Replacing interface residues on a minibinder

The target is the protein-glutamine gamma-glutamyltransferase-like C-terminal domain-containing protein of Vagococcus salmoninarum.

Target sequence: MSELVRWYWLLLRNKWFPPKEFQHAYYRLLKQLERLIPRERNQTLADYVKLLSLKNPDWEKPLQRLTTTYEQAYYSQVSSQPFSPQSKNDFLASIRLGIKEQHQQYYQKLPFHQNKAKKDR

Starting minibinder sequence: SDDDKLLNGGYSLREVKEFLALAEALLKGVKKDDDDEEAIKKLKKIIKKLKKIKKNGASFEEFMKVIKELMKVILKIA

Predicted structure:
């Protein structure tokens, strides 16, 4: 399945079948992000968010808040956590930014566009 | 498989079929939950264009234009 199509399905699934459990939804988002922009084996989540924020500063706030929420629940040994309104907004914003970045990468990976992208630099 | 065959624009028939399936699922969902007449109209046009691309192929630019149109509809309603 095309990576771009996977991002669109993640967005539509979020709309039609909203995740009830934050930890599971965050984990799925993280794995989708790691497919988009690789995370180093020893890279902390905080450092990974900084890496994404260098690519696009709009990642910083939604992903920082989501990551903080995830880590606080993990530290407190909470196995199940519902979505807050803020977390729902941050999750949606993160998916939309992922779609934008995946569109850019998809366009760049096609042979025709790869030649054009180098020329436009 | 024939679906993995690259078309003129360097995208595969499988990718066209995946986007078509996505657009058709979105149309069903919009009709059920949102009933947004403008979105339904745009999605029907997008599906028609994707069906033509599936049958005849298209340039990279034409394919990406249709995908961008689909993205705009998805982001509006989701």
């Amino acid at each position: 399945m095309s990576e771009l199509v996977r991002w669109y399905w993640l967005l539509l699934r979020n709309k039609w079948f909203p995740p009830k459990e934050f930890q599971h939804a965050y984990y799925r988002l993280l794995k989708q992000l790691e497919r988009l922009i690789p995370r180093e084996r020893n890279q902390t989540l905080a450092d990974y968010v900084k890496l994404l924020s260098l690519k696009n500063p709009d990642w910083e706030k939604p992903l920082q808040r989501l990551t903080t929420t995830y880590e606080q629940a993990y530290y407190s040994q909470v196995s199940s956590q519902p979505f807050s309104p803020q977390s729902k907004n941050d999750f949606l914003a993160s998916i939309r930014l992922g779609i934008k970045e995946q569109h850019q990468q998809y366009y760049q990976k096609l042979p025709f566009h790869q030649n054009k992208a180098k020329k436009d630099r | 498989s024939d679906d993995d065959k690259l078309l003129n624009g360097g995208y595969s028939l499988r990718e066209v079929k995946e986007f078509l399936a996505l657009a058709e699922a979105l149309l069903k969902g919009v009709k059920k939950d949102d009933d947004d007449e403008e979105a339904i109209k745009k999605l029907k046009k997008i599906i028609k264009k994707l069906k033509k691309i599936k049958k005849n192929g298209a340039s990279f630019e034409e394919f990406m234009k249709v995908i961008k149109e689909l993205m705009k509809v998805i982001l509006k309603i989701a």

All structures and outcomes here are computed rather than measured, with each effect drawn from a comparison of predicted interfaces.

The first round makes two replacements in the starting binder, A25->L and M64->K. A25, in helix 1, rests on target W9, and M64, in helix 3, on target Y106. Applied to the parent, meaning the best design so far, the pair is predicted to disfavor binding strongly. No reliable bound structure emerges, and neither replacement is kept. Leucine may crowd the tryptophan, or lysine may bring a charge into aromatic surroundings.

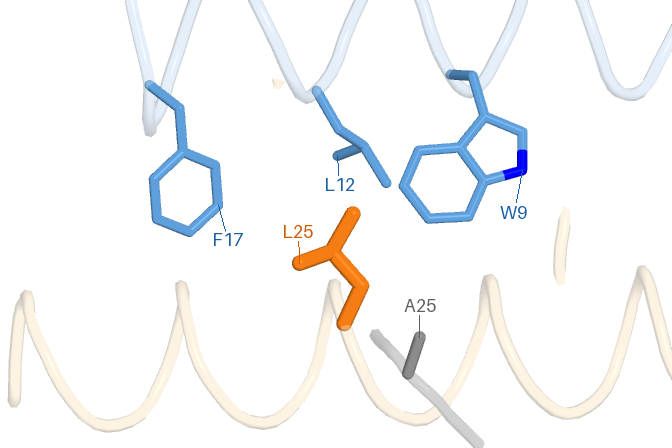
A25->L near target W9, L12 and F17, with the old side chain gray, the new one orange and target residues blue. Dashes in these pictures mark polar contacts in a single prediction; the discussion ignores those that don't recur across predictions.

Round two combines G29->M, at a helix 1 glycine that grazes target W16, with A78->Q, at the terminal alanine lying against target L11 and K15. The modelled outcome is a much less stable complex, so the parent stays. The binder's placement is uncertain, but either small residue may occupy a space too tight for a long side chain.

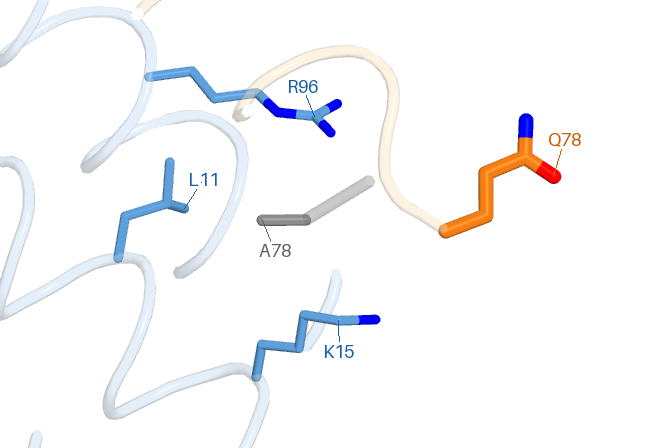
A78->Q overlaid on the parent's pose, with target L11, K15 and R96.

Round three introduces G10->F and E61->F. G10, in a binder loop, only brushes target L110, while E61 in helix 3 leans on target F112. Next to the parent, this variant is predicted to bind far worse. There are no dependable contacts to explain why, though losing a flexible glycine could strain the loop.

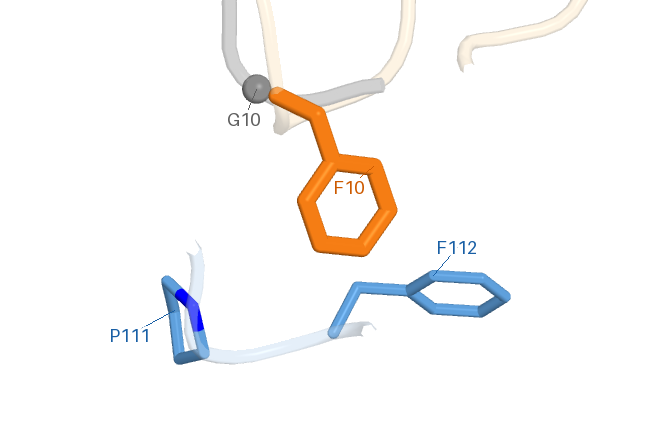
G10->F beside target P111 and F112.

Round four tests L26->E and F63->L. In the parent, L26 of helix 1 meets target L12 and W16, and F63 of helix 3 meets target Y106. Given these replacements, the variant is expected to fall far short of the parent in binding. It finds no convincing position on the target. A carboxylate would plausibly be costly beside leucine and tryptophan, although the lost ring at binder position 63 may also matter.

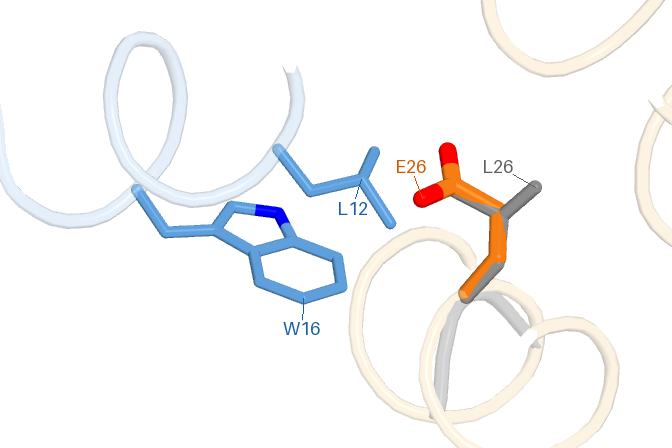
L26->E overlaid on the parent's pose, with target L12 and W16.

Round five makes E15->R and D34->E in helix 1. Binder E15 lies against target Y106 and hydrogen bonds to it, while D34 forms a salt bridge with target K15. This binder is predicted to hold the target far more loosely, with no well-defined complex. Arginine cannot accept a hydrogen bond as glutamate does, and the longer acid may misalign the salt bridge.

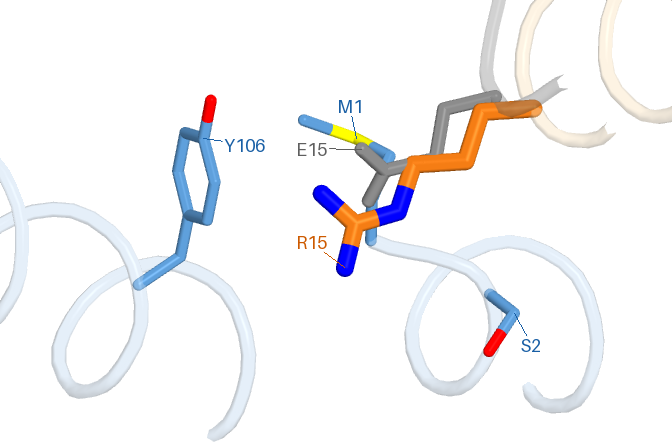
E15->R with target M1, S2 and Y106.

Round six brings M71->W and I74->L to helix 3. M71 touches target Y8, I99 and H103, and I74 touches target Y8 and L11. Applied to the parent, the pair is roughly neutral for predicted binding and is not adopted. W71 now contacts target Y8, L11, R96 and I99, and L74 contacts target Y8 and L12. Binder I67 and L70 also settle against target Y8. This patch seems to accept different hydrophobic shapes.

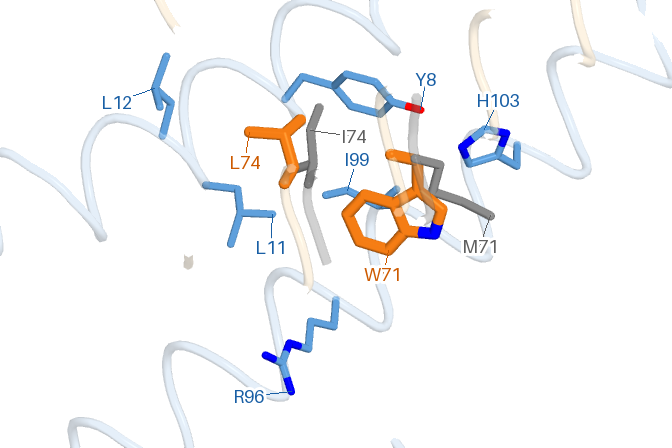
M71->W and I74->L among target Y8, L11, L12, R96, I99 and H103.

Round seven pairs L75->A with A78->E. L75, in helix 3, presses on target R96 and makes a backbone hydrogen bond to it, and A78 sits by target L11 and K15. The computed outcome is a greatly destabilized complex with no trustworthy geometry. Alanine probably gives up useful packing, and glutamate may suit target L11 poorly despite the nearby positive charges.

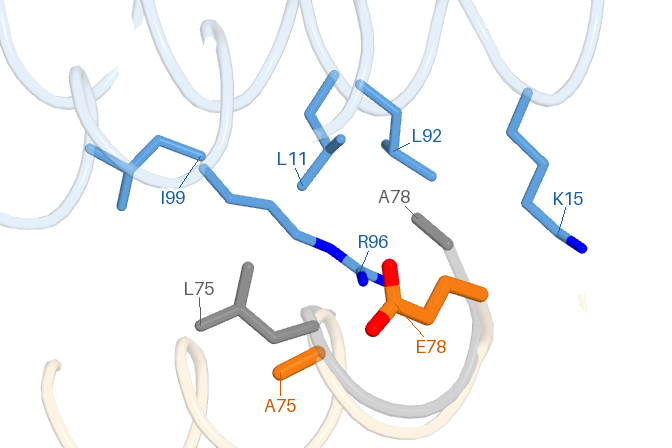
A78->E and L75->A overlaid on the parent's pose, with target L11, K15, L92, R96 and I99.

Round eight tries E15->W, at the hydrogen bond partner of target Y106, and I67->V, at a helix 3 residue in faint contact with target L4, Y8 and H103. Compared with the parent, the variant is predicted to bind much worse. Its arrangement is unresolved, but losing the glutamate's hydrogen bond is again a possible cause.

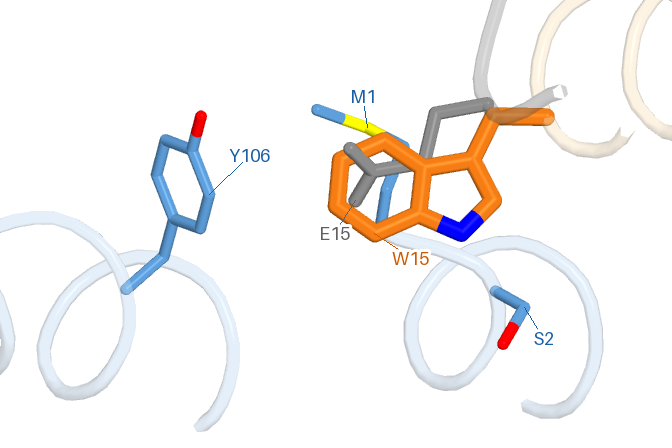
E15->W with target M1, S2 and Y106.

Round nine makes L26->I, facing target L12 and W16, and M64->Y, facing target Y106. With both, the variant is expected to bind about as well as the parent, which is retained. I26 keeps the same neighbors, while Y64 hydrogen bonds to target H103 and lies against target H103, Y106 and Y107. Lost packing may offset this gain: binder E18, F63 and M71 part from target V5, Y106 and I99, respectively.

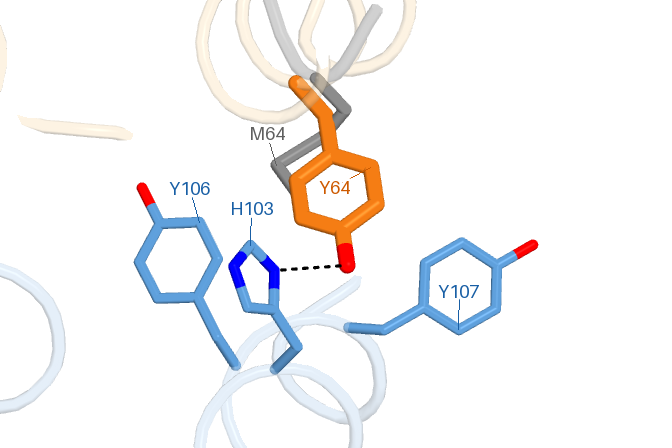
M64->Y with target H103, Y106 and Y107.

Round ten combines L22->M and L75->N. L22, in helix 1, nestles against target Y8 and W9, and L75 against target R96. The predicted hold on the target is far looser, and the binder cannot be placed with confidence. Flexible methionine may fit the aromatic rings less well, or short, polar asparagine may fail to reproduce leucine's packing.

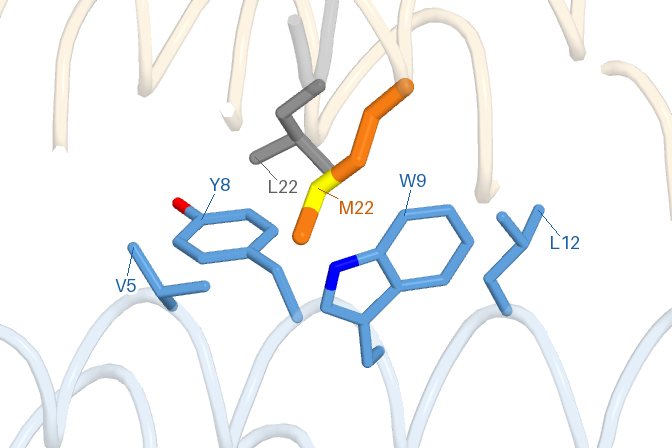
L22->M among target V5, Y8, W9 and L12.

Round eleven introduces E15->Y and E18->W. E15 bonds to target Y106, while E18, a helical turn away, touches target M1 and V5 and hydrogen bonds to the backbone of target S2. On the parent, these replacements heavily disfavor modelled binding. No clear binding mode remains, perhaps because bulky rings cannot take over the polar roles of the carboxylates.

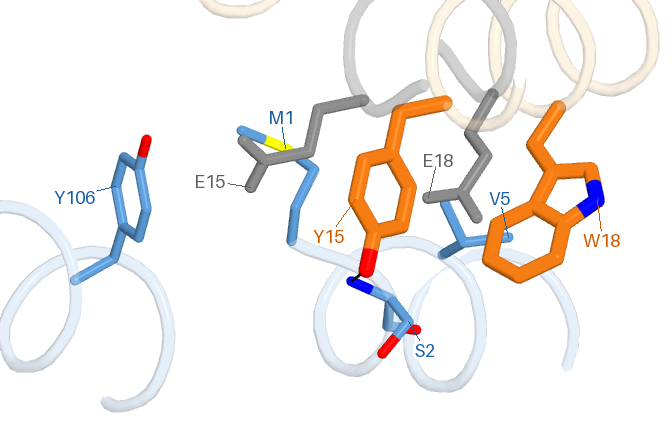
E15->Y and E18->W with target M1, S2, V5 and Y106.

Round twelve tests E15->M, opposite target Y106, with I67->T, where isoleucine skims target L4, Y8 and H103. The predicted result is a less stable complex. M15 touches target S2, L4 and Y106 without the hydrogen bond, and T67 makes a backbone hydrogen bond with target Y8. Among other shifts, binder F63 and M64 leave target Y106, and A25 leaves target W9. The new contacts apparently fail to repay these losses.

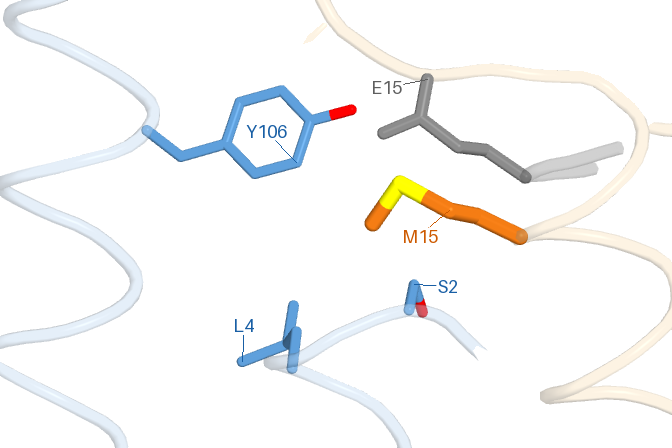
E15->M with target S2, L4 and Y106.

Round thirteen makes I74->Y and L75->F. I74 rests on target Y8 and L11, and L75 on target R96. Beside the parent, this variant is computed to bind far worse. Without a credible structure the cause is open, though adjacent rings may overfill the space at the end of helix 3.

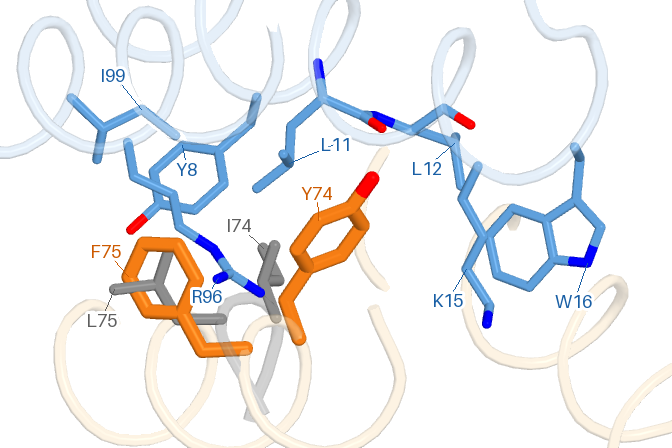
I74->Y and L75->F among target Y8, L11, L12, K15, W16, R96 and I99.

Round fourteen pairs E15->K, at the partner of target Y106, with I77->S, at a helix 3 residue that makes a backbone hydrogen bond to target K15. The variant is expected to trail far behind the parent in binding, and its contacts cannot be read reliably. Serine could in principle keep a backbone bond, so the lost carboxylate or the lost isoleucine bulk is a likelier explanation.

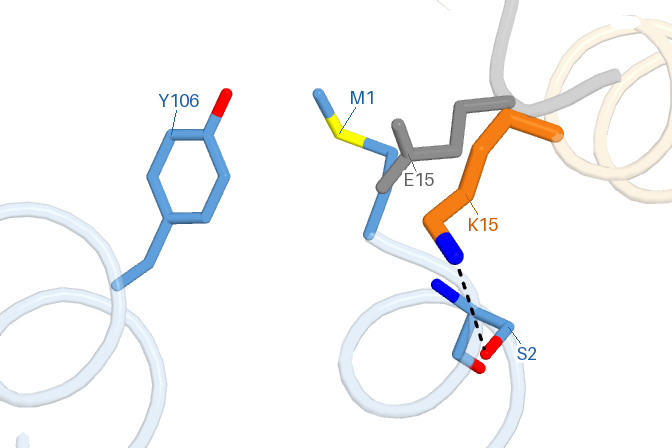
E15->K with target M1, S2 and Y106.

Round fifteen makes E18->D and F19->Y in helix 1. E18 engages target M1, S2 and V5, and F19 lies on target L4, V5 and Y8. This binder is predicted to bind more loosely than the parent. D18 preserves the glutamate's contacts, but Y19 loses target L4. Binder F63, M71 and A78 also lose target Y106, I99 and K15, respectively, suggesting that small chemical changes can shift the whole binder.

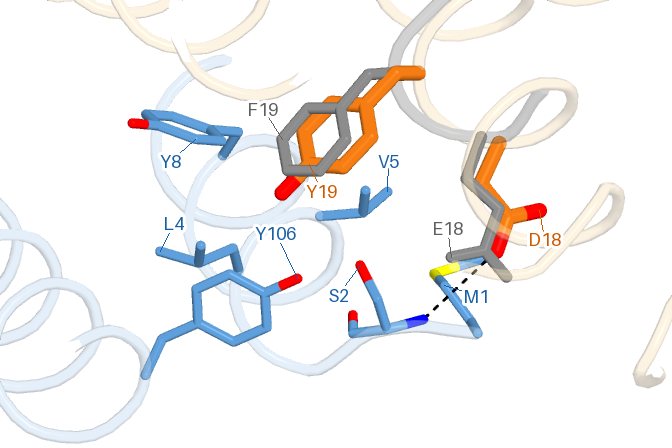
F19->Y and E18->D with target M1, S2, L4, V5, Y8 and Y106.

Round sixteen tries F60->H and L75->M at opposite ends of helix 3. F60 contacts target Y107 and L110, and L75 contacts target R96. Applied to the parent, the pair strongly disfavors predicted binding. H60 keeps only target L110, while M75 retains leucine's interactions and adds target I99. Histidine may be too polar for its site, though the contacts hardly explain so large a drop.

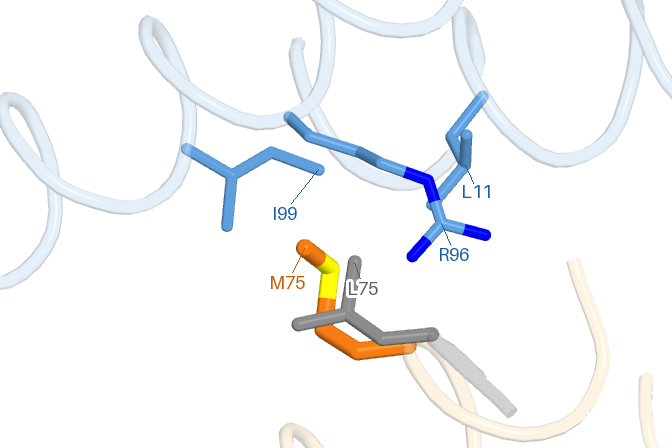
L75->M with target L11, R96 and I99.

Round seventeen combines L26->T and F60->V. L26 sits against target L12 and W16, and F60 against target Y107 and L110. The modelled outcome is a more stable complex, and this variant becomes the parent. T26 only grazes the leucine's former partners. V60 contacts target L110 and F112, binder M64 gains target L110, and binder F63 loses target Y106. A compact nonpolar residue at position 60 may seat helix 3 better against the target's loop, but threonine's share cannot be separated out.

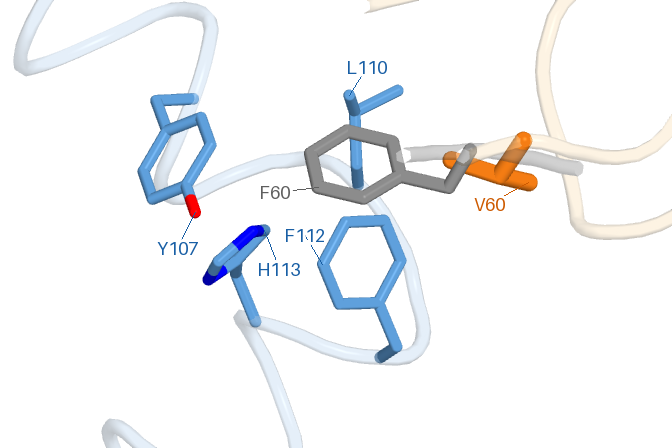
F60->V with target Y107, L110, F112 and H113.

Round eighteen adds M64->V and M71->H to this parent, in which M64 touches target Y106, Y107 and L110, and M71 touches target Y8 and H103. Next to the parent, the variant is predicted to bind better, and both replacements are kept. V64 rests on target Y107 and F112, while H71 keeps methionine's neighbors and adds a hydrogen bond to target Y8. That bond, the new packing on the target's loop, or both may account for the gain.

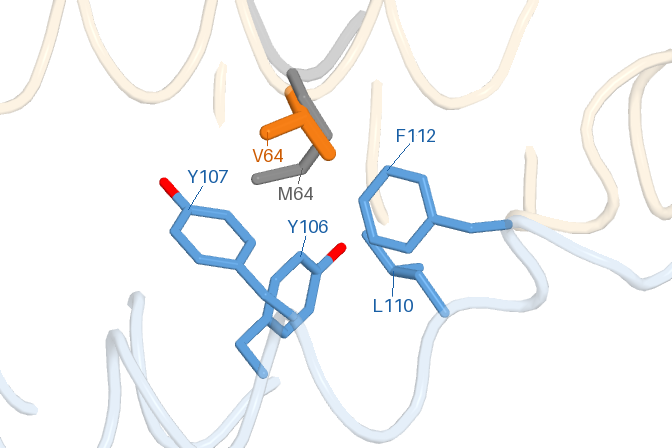
M64->V with target Y106, Y107, L110 and F112.

The best design overall carries L26->T, F60->V, M64->V and M71->H. It has a confidently modelled interface and is predicted to bind far better than the starting binder.

Final sequence: SDDDKLLNGGYSLREVKEFLALAEATLKGVKKDDDDEEAIKKLKKIIKKLKKIKKNGASVEEFVKVIKELHKVILKIA

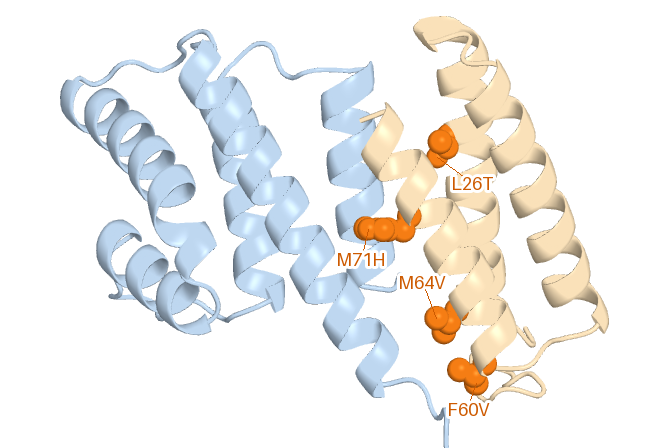
The final complex, with the target pale blue, the binder pale orange and side chains that differ from the start as orange spheres.

Because replacements come in pairs, the preference at any one position is an inference. On binder helix 1, the predictions favor glutamates at 15 and 18, hydrogen bonding to target Y106 and S2, and nonpolar F19, L22 and A25 over the patch around target Y8 and W9. Binder D34 supplies a salt bridge to target K15. Position 26 can be small and uncharged, with binder V30 and D33 covering target W16 in the final complex.

On helix 3, they favor compact valines at 60 and 64 against the surface formed by target Y107, L110 and F112, and a histidine at 71 that both touches and hydrogen bonds to target Y8. They also favor keeping aliphatic I74, L75, I77 and A78 near target Y8, L11, K15 and R96.

The predictions argue against replacing binder E15 or L75, since every variant that does so fares worse. They also caution against an acid at 26, histidine at 60, lysine at 64 and long polar side chains at 78. Added aromatic bulk is at best neutral, so the modelled target appears to reward a close fit and well-placed hydrogen bonds more than size.